# Designing a minibinder against an ArsR-family regulator

The target is an ArsR-family DNA-binding transcriptional regulator from Rhodobacterales.

Target sequence: MTTRIDTAPEDTETDAVFAALAHTSRRRMLDHVRDTPGITVGALAAKFDTSRITVLNHLSVLTDAGLILSEKDGRTRKLFLNAAPMHAIQRRWIDAYGAYWAEQTLTLKDLAEAAFYSSNKDQTS

Starting binder sequence: DDDDEKFRSILRRYEDLAREFEALEAFFLFVSSLLSSSSSSSSPAFKRDQEKQRQFFREGRKLLQEIQSLLISEAKRRERKKRRRRQ

The two are predicted to dock like this:
Amino acid sequence: MTTRIDTAPEDTETDAVFAALAHTSRRRMLDHVRDTPGITVGALAAKFDTSRITVLNHLSVLTDAGLILSEKDGRTRKLFLNAAPMHAIQRRWIDAYGAYWAEQTLTLKDLAEAAFYSSNKDQTS
Amino acid sequence: DDDDEKFRSILRRYEDLAREFEALEAFFLFVSSLLSSSSSSSSPAFKRDQEKQRQFFREGRKLLQEIQSLLISEAKRRERKKRRRRQ
């Protein structure tokens, strides 16, 4: 049974964005497309020391996440960066995930202080 | 042994939280770099969001450094205890 949040499609898009960014080569591809709007798939593939099939698979992940838009120009495809999914994540980030992380980390600090304070008292002369 | 397990448990949780923090910071820096090339990079709302994010990472790094210092101090104390027992 697939869990579905009835609240927002942004959470599904957020998962896809994080999955797409969890690879060094895909992040480098985004840098190249940012720096050269309209770069062709062939020109992009030439920048990587890997097979063209591997590059196309990475591009599929990026386009499925909505991070790269492609446009046909004859027999070639031109690639453009779409920052909108990442901008949406940035707007939500600190309020939701950041607060969770901070709470967990403060709890760990309190735990460590209590655990090591008692050990220090037992060992202090 | 309970003391060793508690220390290792805290260390493991610290490592997990530090790894999450580093991944979050890397994501933020990458996204901010991409967004800085967009037309909205000069808006007051964008600048406010950027400062808020910088403050989060500054404060979070300080918090992780404090836990790290506690872990380092405890590790040194456990090492001294091992030396006394071997003598």
């Amino acid at each position: 049974m697939t869990t579905r949040i009835d609240t927002a499609p942004e959470d599904t898009e957020t998962d896809a964005v994080f999955a797409a960014l969890a690879h060094t080569s895909r992040r480098r591809m985004l840098d190249h497309v940012r720096d050269t709007p309209g770069i062709t798939v062939g020109a992009l593939a030439a920048k990587f020391d890997t097979s063209r099939i591997t590059v196309l698979n990475h591009l599929s992940v990026l386009t499925d996440a909505g991070l790269i838009l492609s446009e046909k120009d004859g027999r070639t495809r031109k690639l453009f960066l779409n920052a909108a999914p990442m901008h949406a994540i940035q707007r939500r980030w600190i309020d939701a995930y950041g607060a969770y992380w901070a709470e967990q980390t403060l709890t760990l600090k309190d735990l460590a202080e209590a655990a090591f304070y008692s050990s220090n008292k037992d060992q202090t002369s | 042994d309970d003391d060793d397990e508690k220390f290792r448990s805290i260390l493991r949780r610290y490592e997990d939280l530090a790894r999450e923090f580093e991944a979050l910071e890397a994501f933020f820096l990458f996204v901010s770099s991409l967004l800085s090339s967009s037309s909205s990079s000069s808006s007051p709302a964008f600048k406010r969001d950027q400062e808020k994010q910088r403050q989060f990472f500054r404060e979070g790094r300080k918090l992780l450094q404090e836990i790290q210092s506690l872990l380092i101090s405890e590790a040194k104390r456990r090492e001294r205890k091992k030396r006394r027992r071997r003598q």

All structures and outcomes here are computed predictions, not measurements.

## Trial 1: L35I/K52R

In the starting design, our first parent, Leu35 on helix 1 rests against the target's His87, and Lys52 on helix 2 forms a salt bridge with its Asp95. Editing both leaves predicted binding essentially unchanged, so the parent stays. Ile35 adds the target's Ala83, while Arg52 finds no lasting partner. The two effects may cancel, or both may be small.

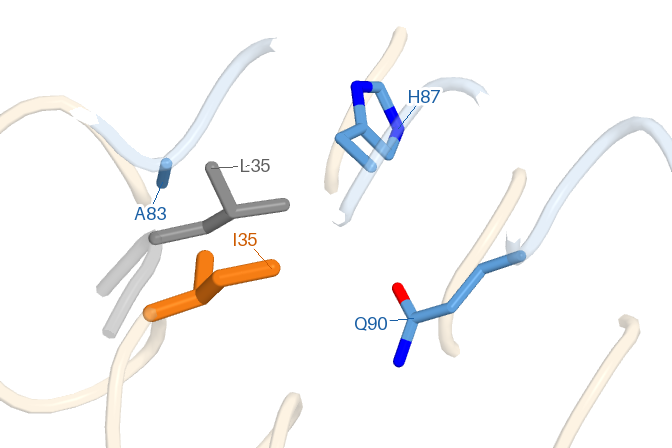
L35I beside the target's Ala83, His87 and Gln90, with the old side chain gray, the new one orange and target residues blue. Dashes in these pictures mark polar contacts in a single prediction; the discussion ignores those that don't recur across predictions.

## Trial 2: F30E/K52L/E74L

The binder's Phe30 touches the target's Leu30, Lys52 pairs with Asp95, and Glu74 lies against Phe116. The prediction is a draw, and the edits are dropped. Glu30 trades nonpolar contact for salt bridges to the target's Arg27 and Arg28. Leu74 adds Ala115, but Leu52 cannot pair with Asp95, and the binder's Phe7 and Ile10 leave Phe116. New contacts plausibly just replace old ones.

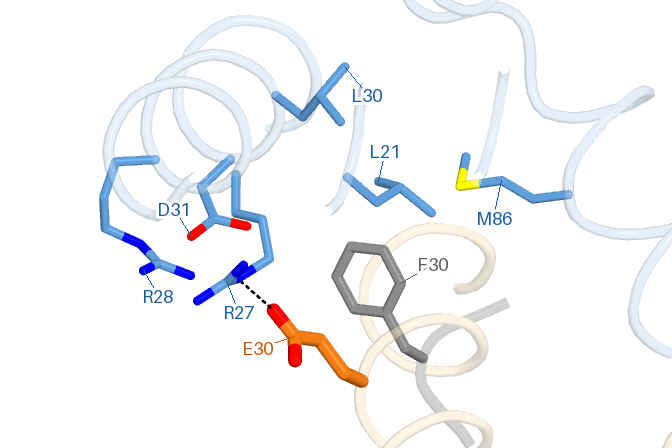
F30E with the target's Arg27, Arg28 and Leu30.

## Trial 3: K6W/F21D/F30Y

On binder helix 1, Lys6 meets the target's Ala115, Phe21 meets Trp101, and Phe30 meets Leu30. The result is a predicted loss, and the parent is kept. Trp6 retains Ala115, and Tyr30 shifts to the target's Arg27, hydrogen bonding to its backbone. Asp21 loses Trp101. A short, charged side chain covers an aromatic ring poorly, making F21D a likely culprit, though it is not tested alone.

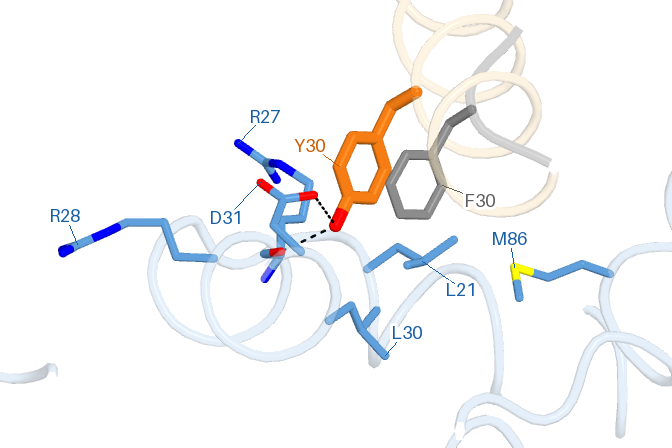
F30Y near the target's Arg27 and Leu30.

## Trial 4: E20R/L34M/L63M

The binder's Glu20 hydrogen bonds to the target's Tyr97. Its Leu34 sits against Arg34, Leu81 and Met86, and its Leu63 against Thr105, Leu106 and Lys109. Predicted binding holds level, so nothing is carried forward. Flexible Met34 also reaches the target's Leu30 and Asp31, perhaps compensating as Arg20 gives up the hydrogen bond and Met63 gives up Leu106.

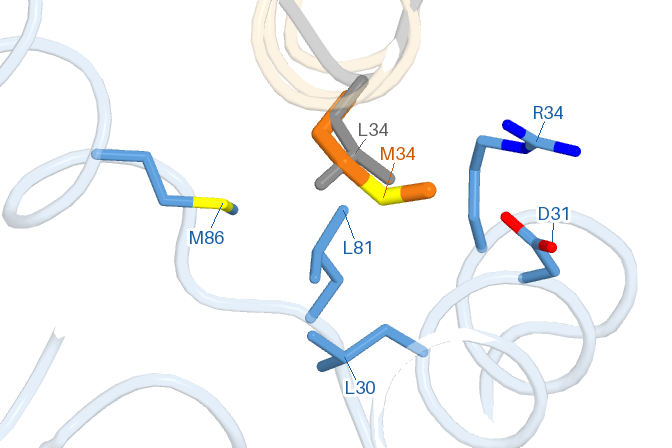
L34M among the target's Leu30, Asp31, Arg34, Leu81 and Met86.

## Trial 5: Y14F/K52I/E74D

Binder residue Tyr14 grazes the target's Leu108, Lys52 bridges to Asp95, and Glu74 touches Phe116. There is no clear predicted change, and the parent remains. Phe14 settles against Leu108 and Asp74 keeps Phe116, while the binder's Lys6, Phe7 and Ile10 shed contacts nearby. Ile52 loses the salt bridge, again without a net cost, which suggests that this pairing is dispensable.

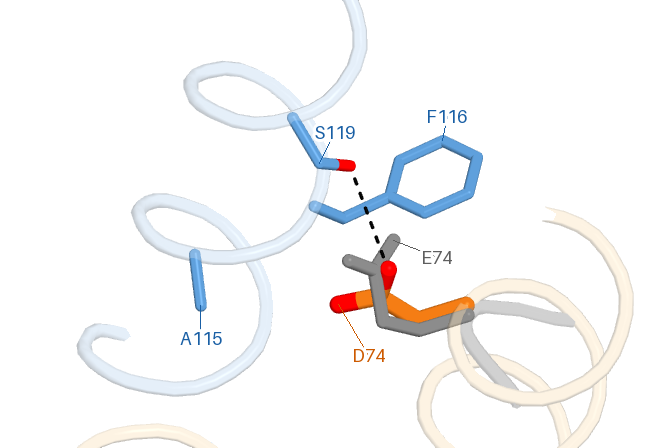
E74D near the target's Ala115, Phe116 and Ser119, with the old binder superimposed on the new pose.

## Trial 6: F30W/K52R

The parent's Phe30 contacts the target's Leu30, and its Lys52 pairs with Asp95. This pair of edits brings a predicted gain and becomes the parent. Trp30 spreads across the target's Leu21, Arg27, Leu30 and Met86 and hydrogen bonds to Asp31. Arg52 keeps the salt bridge this time.

Tryptophan offers a broad nonpolar face with a hydrogen-bond donor on its edge, a good match for a hydrophobic patch bordered by an acid. It is the likelier contributor, since K52R brought no net benefit in trial 1, but neither edit is isolated.

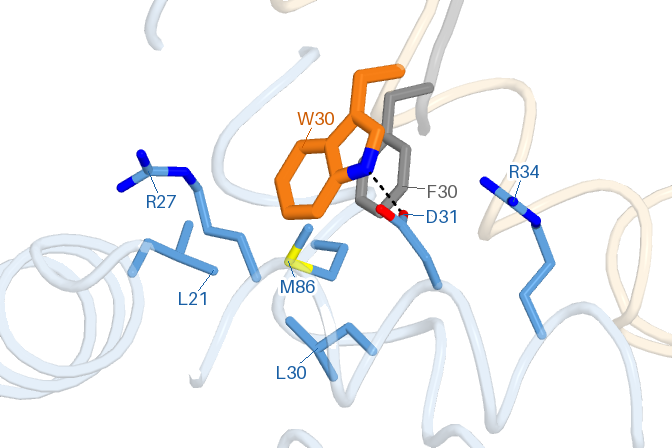
F30W with the target's Leu21, Arg27, Leu30, Asp31 and Met86.

## Trial 7: F7Y/L24M/L34V

In the new parent, Phe7 touches the target's Phe116, Leu24 touches Ile94 and Tyr97, and Leu34 touches Leu30, Arg34 and Leu81. The variant is predicted to bind about as well and is set aside. Tyr7 keeps Phe116, Met24 lies against Tyr97 and Trp101, and Val34 against Leu81 and Met86. These conservative swaps seem to redistribute the packing without improving it.

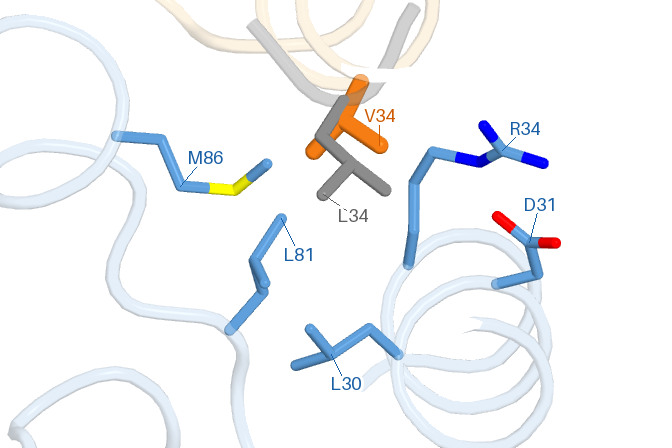
L34V near the target's Arg34, Leu81 and Met86.

## Trial 8: S33A/E66Q

The binder's Ser33 hydrogen bonds to the target's Arg34, and Glu66 on helix 2 forms a salt bridge with Lys109. A predicted loss follows, so the parent stands. Ala33, lacking a hydroxyl, only brushes Arg34, while neutral Gln66 touches Lys109 without the charge pairing. Probably at least one of these polar interactions matters, but the trial cannot say which.

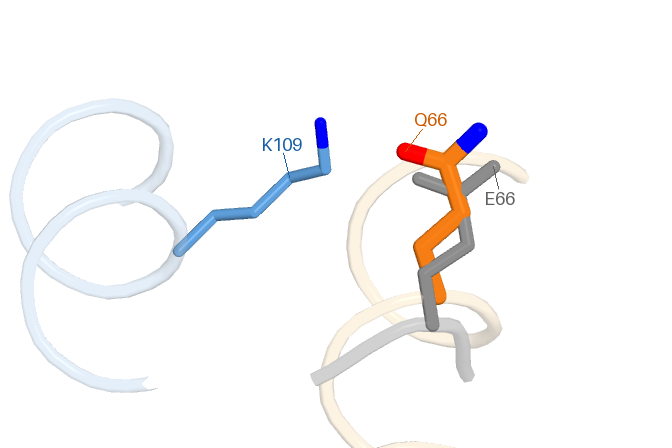
E66Q beside the target's Lys109.

## Trial 9: L17I/W30M

The parent's Leu17 lies against the target's Gln104, Thr105 and Leu108, and its backbone hydrogen bonds to Trp101. Trp30 covers the patch around the target's Leu30 and bonds to Asp31. Replacing both gives a predicted loss, and both are retained. Ile17 touches Trp101 but loses the hydrogen bond and Gln104. Met30 holds only Leu21 and Arg27, and the binder's Ser33 loses its bond to Arg34. This fits a role for the indole ring, although branched Ile17 may share the blame.

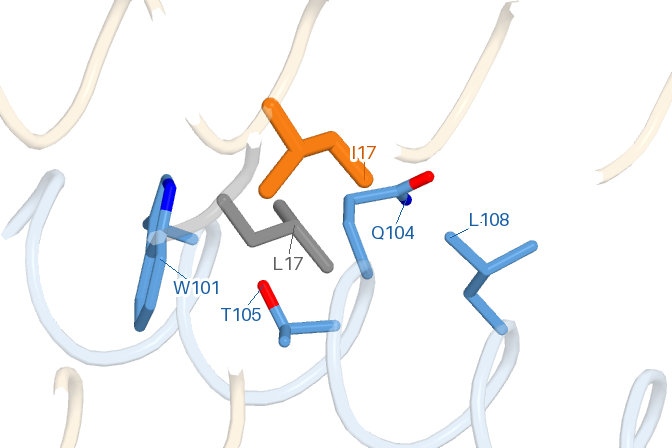
L17I among the target's Trp101, Gln104, Thr105 and Leu108.

## Trial 10: E20Y/D49N

The binder's Glu20 hydrogen bonds to the target's Tyr97, while Asp49 on helix 2 hydrogen bonds to His87 and touches Arg91. The edits are discarded after a predicted loss. Tyr20 lies against Tyr97 and Trp101 without the hydrogen bond, and Asn49 leaves both partners, only skimming Asp95. Because Glu20's bond was lost without net harm in trial 4, suspicion falls on removing the acid near His87 and Arg91, though tyrosine's bulk could also matter.

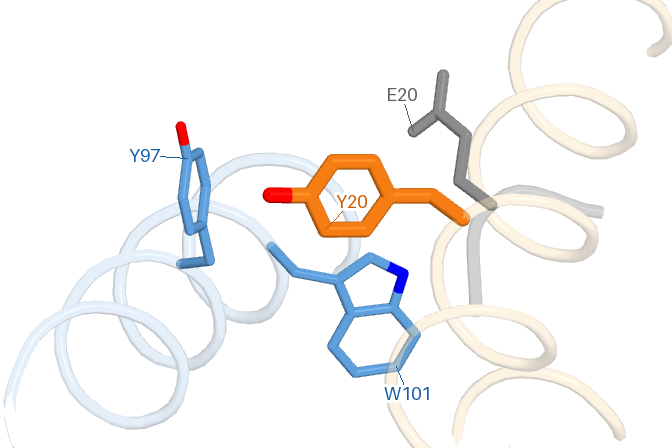
E20Y with the target's Tyr97 and Trp101.

## Trial 11: Q53M/L70I

On binder helix 2, Gln53 contacts the target's Gln90 and Ile94, and Leu70 contacts Glu113 and Phe116. The prediction hardly moves, and the parent is unchanged. Met53 adds Arg91 and Ile70 adds Ala112, each keeping its former partners. Touching more residues need not mean stronger predicted binding.

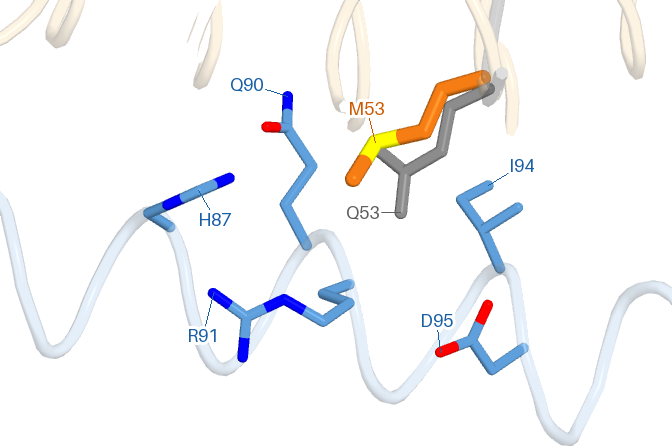
Q53M near the target's Gln90, Arg91 and Ile94.

## Trial 12: L34R/F56L/R84K

The binder's Leu34 sits against the target's Leu30, Arg34 and Leu81, Phe56 lies against Gly98 and Trp101, and Arg84 has no regular partner. Together the edits produce a predicted loss and are rejected. Lys84 remains unengaged, and Leu56 withdraws from Gly98 and Trp101. The binder's new Arg34 pairs with Asp31 but sits close to the target's own Arg34, while Trp30 and Ser33 lose their hydrogen bonds. Charge repulsion could explain why arginine fares worse here than methionine or valine, but the missing ring at position 56 is also a plausible cause.

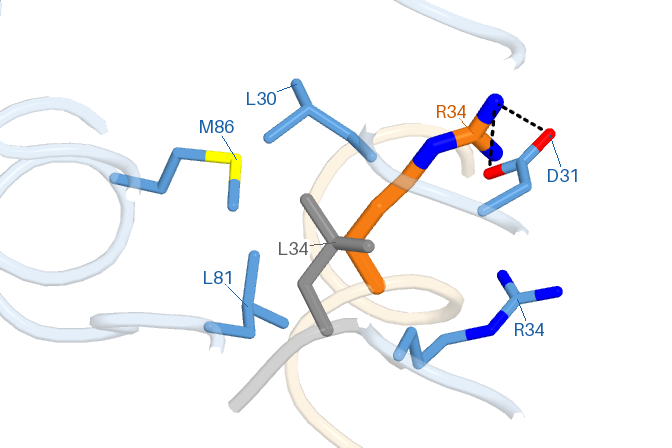
L34R among the target's Asp31, Arg34 and Met86.

## Trial 13: D3E/V31I/L35I

The binder's Asp3 makes no persistent contact, Val31 touches the target's Met86 and Gln90, and Leu35 touches Ala83, Met86 and His87. Here we get a predicted gain, and all three edits enter the parent. Glu3 stays free and both isoleucines keep the same partners, while the binder's Leu34 picks up Met86. The contacts explain little. A snugger fit around Met86 is possible, but L35I gave no net benefit in trial 1 and no edit is isolated.

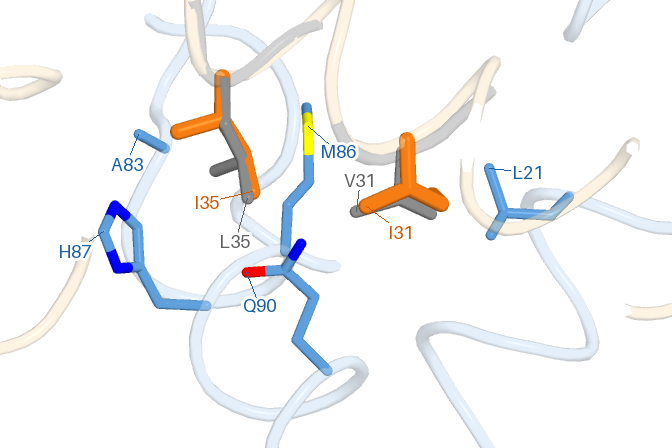
V31I and L35I near the target's Ala83, Met86, His87 and Gln90.

## Trial 14: F46Y/L70I

In this parent, Phe46 on helix 2 touches the target's His87, and Leu70 touches Glu113. The outcome is a predicted tie, so neither edit is kept. Tyr46 holds His87, with no apparent partner for its hydroxyl. Ile70 extends to Ala112 and Phe116, again to no evident advantage.

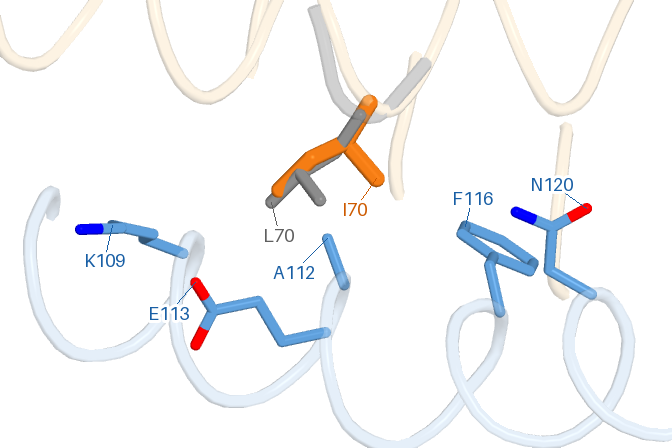
L70I beside the target's Ala112, Glu113 and Phe116.

## Trial 15: F21L/L70I

The binder's Phe21 rests on the target's Trp101, and Leu70 on Glu113. With no appreciable predicted difference, the parent carries on. Ile70 again adds Ala112 and Phe116, and Leu21 preserves the Trp101 contact that aspartate lost in trial 3. Position 21 therefore seems to need a hydrophobic side chain, though not necessarily a ring.

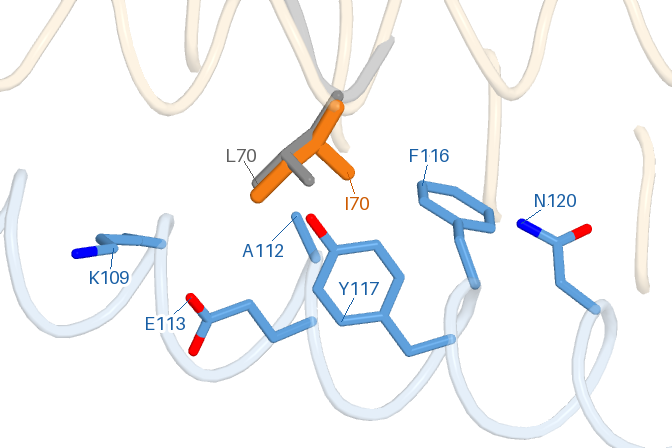
L70I with the target's Lys109, Ala112, Glu113 and Phe116.

## Trial 16: L24A/F28L

On binder helix 1, Leu24 now makes only glancing contact with the target's Trp93, while Phe28 lies against Gln90 and Trp93. Shrinking both yields a predicted gain, and the variant becomes the parent. Ala24 sits against Trp93, and Leu28 touches Trp93 and Ile94. Smaller side chains may let the helix settle around the bulky tryptophan, consistent with the lack of benefit from long Met24 in trial 7. The credit belongs to the pair.

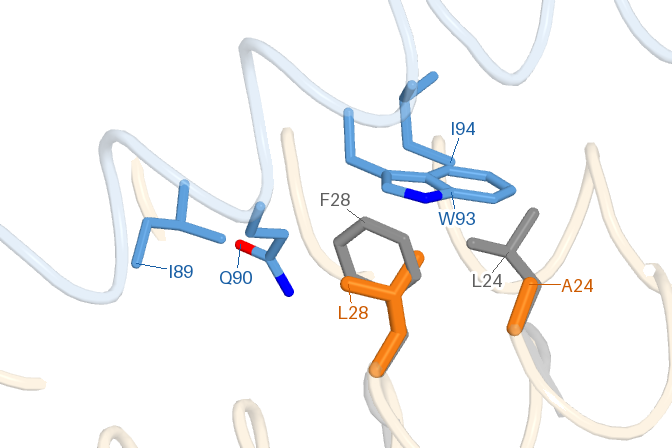
L24A and F28L near the target's Gln90, Trp93 and Ile94.

## The resulting design

The best design carries D3E/L24A/F28L/W30 in place of Phe30/V31I/L35I/K52R, accumulated in trials 6, 13 and 16. It shows a large predicted gain over the start, and its interface is modelled with confidence.

Final binder sequence: DDEDEKFRSILRRYEDLAREFEAAEAFLLWISSLISSSSSSSSPAFKRDQERQRQFFREGRKLLQEIQSLLISEAKRRERKKRRRRQ

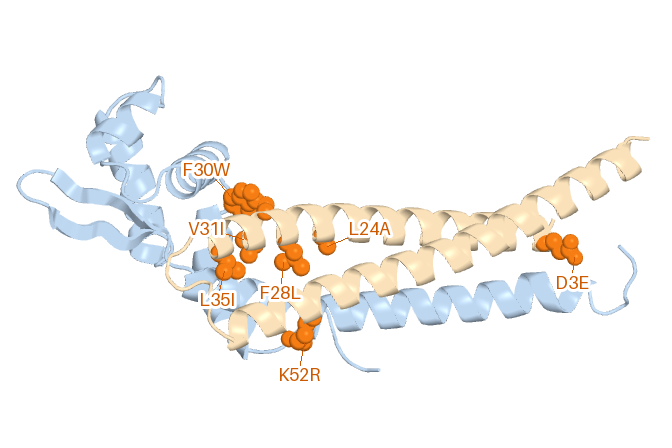
The whole final complex, with the target pale blue, the binder pale orange and side chains that differ from the start as orange spheres.

## What this target wants from a binder

The predictions favor two helices laying nonpolar side chains along the target's helical surface. Binder position 30 does best with tryptophan, which covers Leu21, Arg27 and Leu30 and bonds to Asp31. Aliphatic residues at 31, 34 and 35 suit the Met86 region, and alanine at 24 with leucine at 28 suits Trp93. Binder residues Leu17, Phe56 and a hydrophobe at 21 flank Trp101, while Phe7, Ile10, Leu63, Ile67, Leu70 and Leu71 cover the stretch from Thr105 to Phe116.

Among polar contacts, the predictions favor keeping binder Ser33 by the target's Arg34, Asp49 by His87 and Arg91, and Glu66 by Lys109. Positions 52, 70 and 74 appear more forgiving. They argue against an acid at 21, a positive charge at 34 and smaller side chains at 30 or 56. Since every edit comes with others, these preferences remain inferences about predicted binding.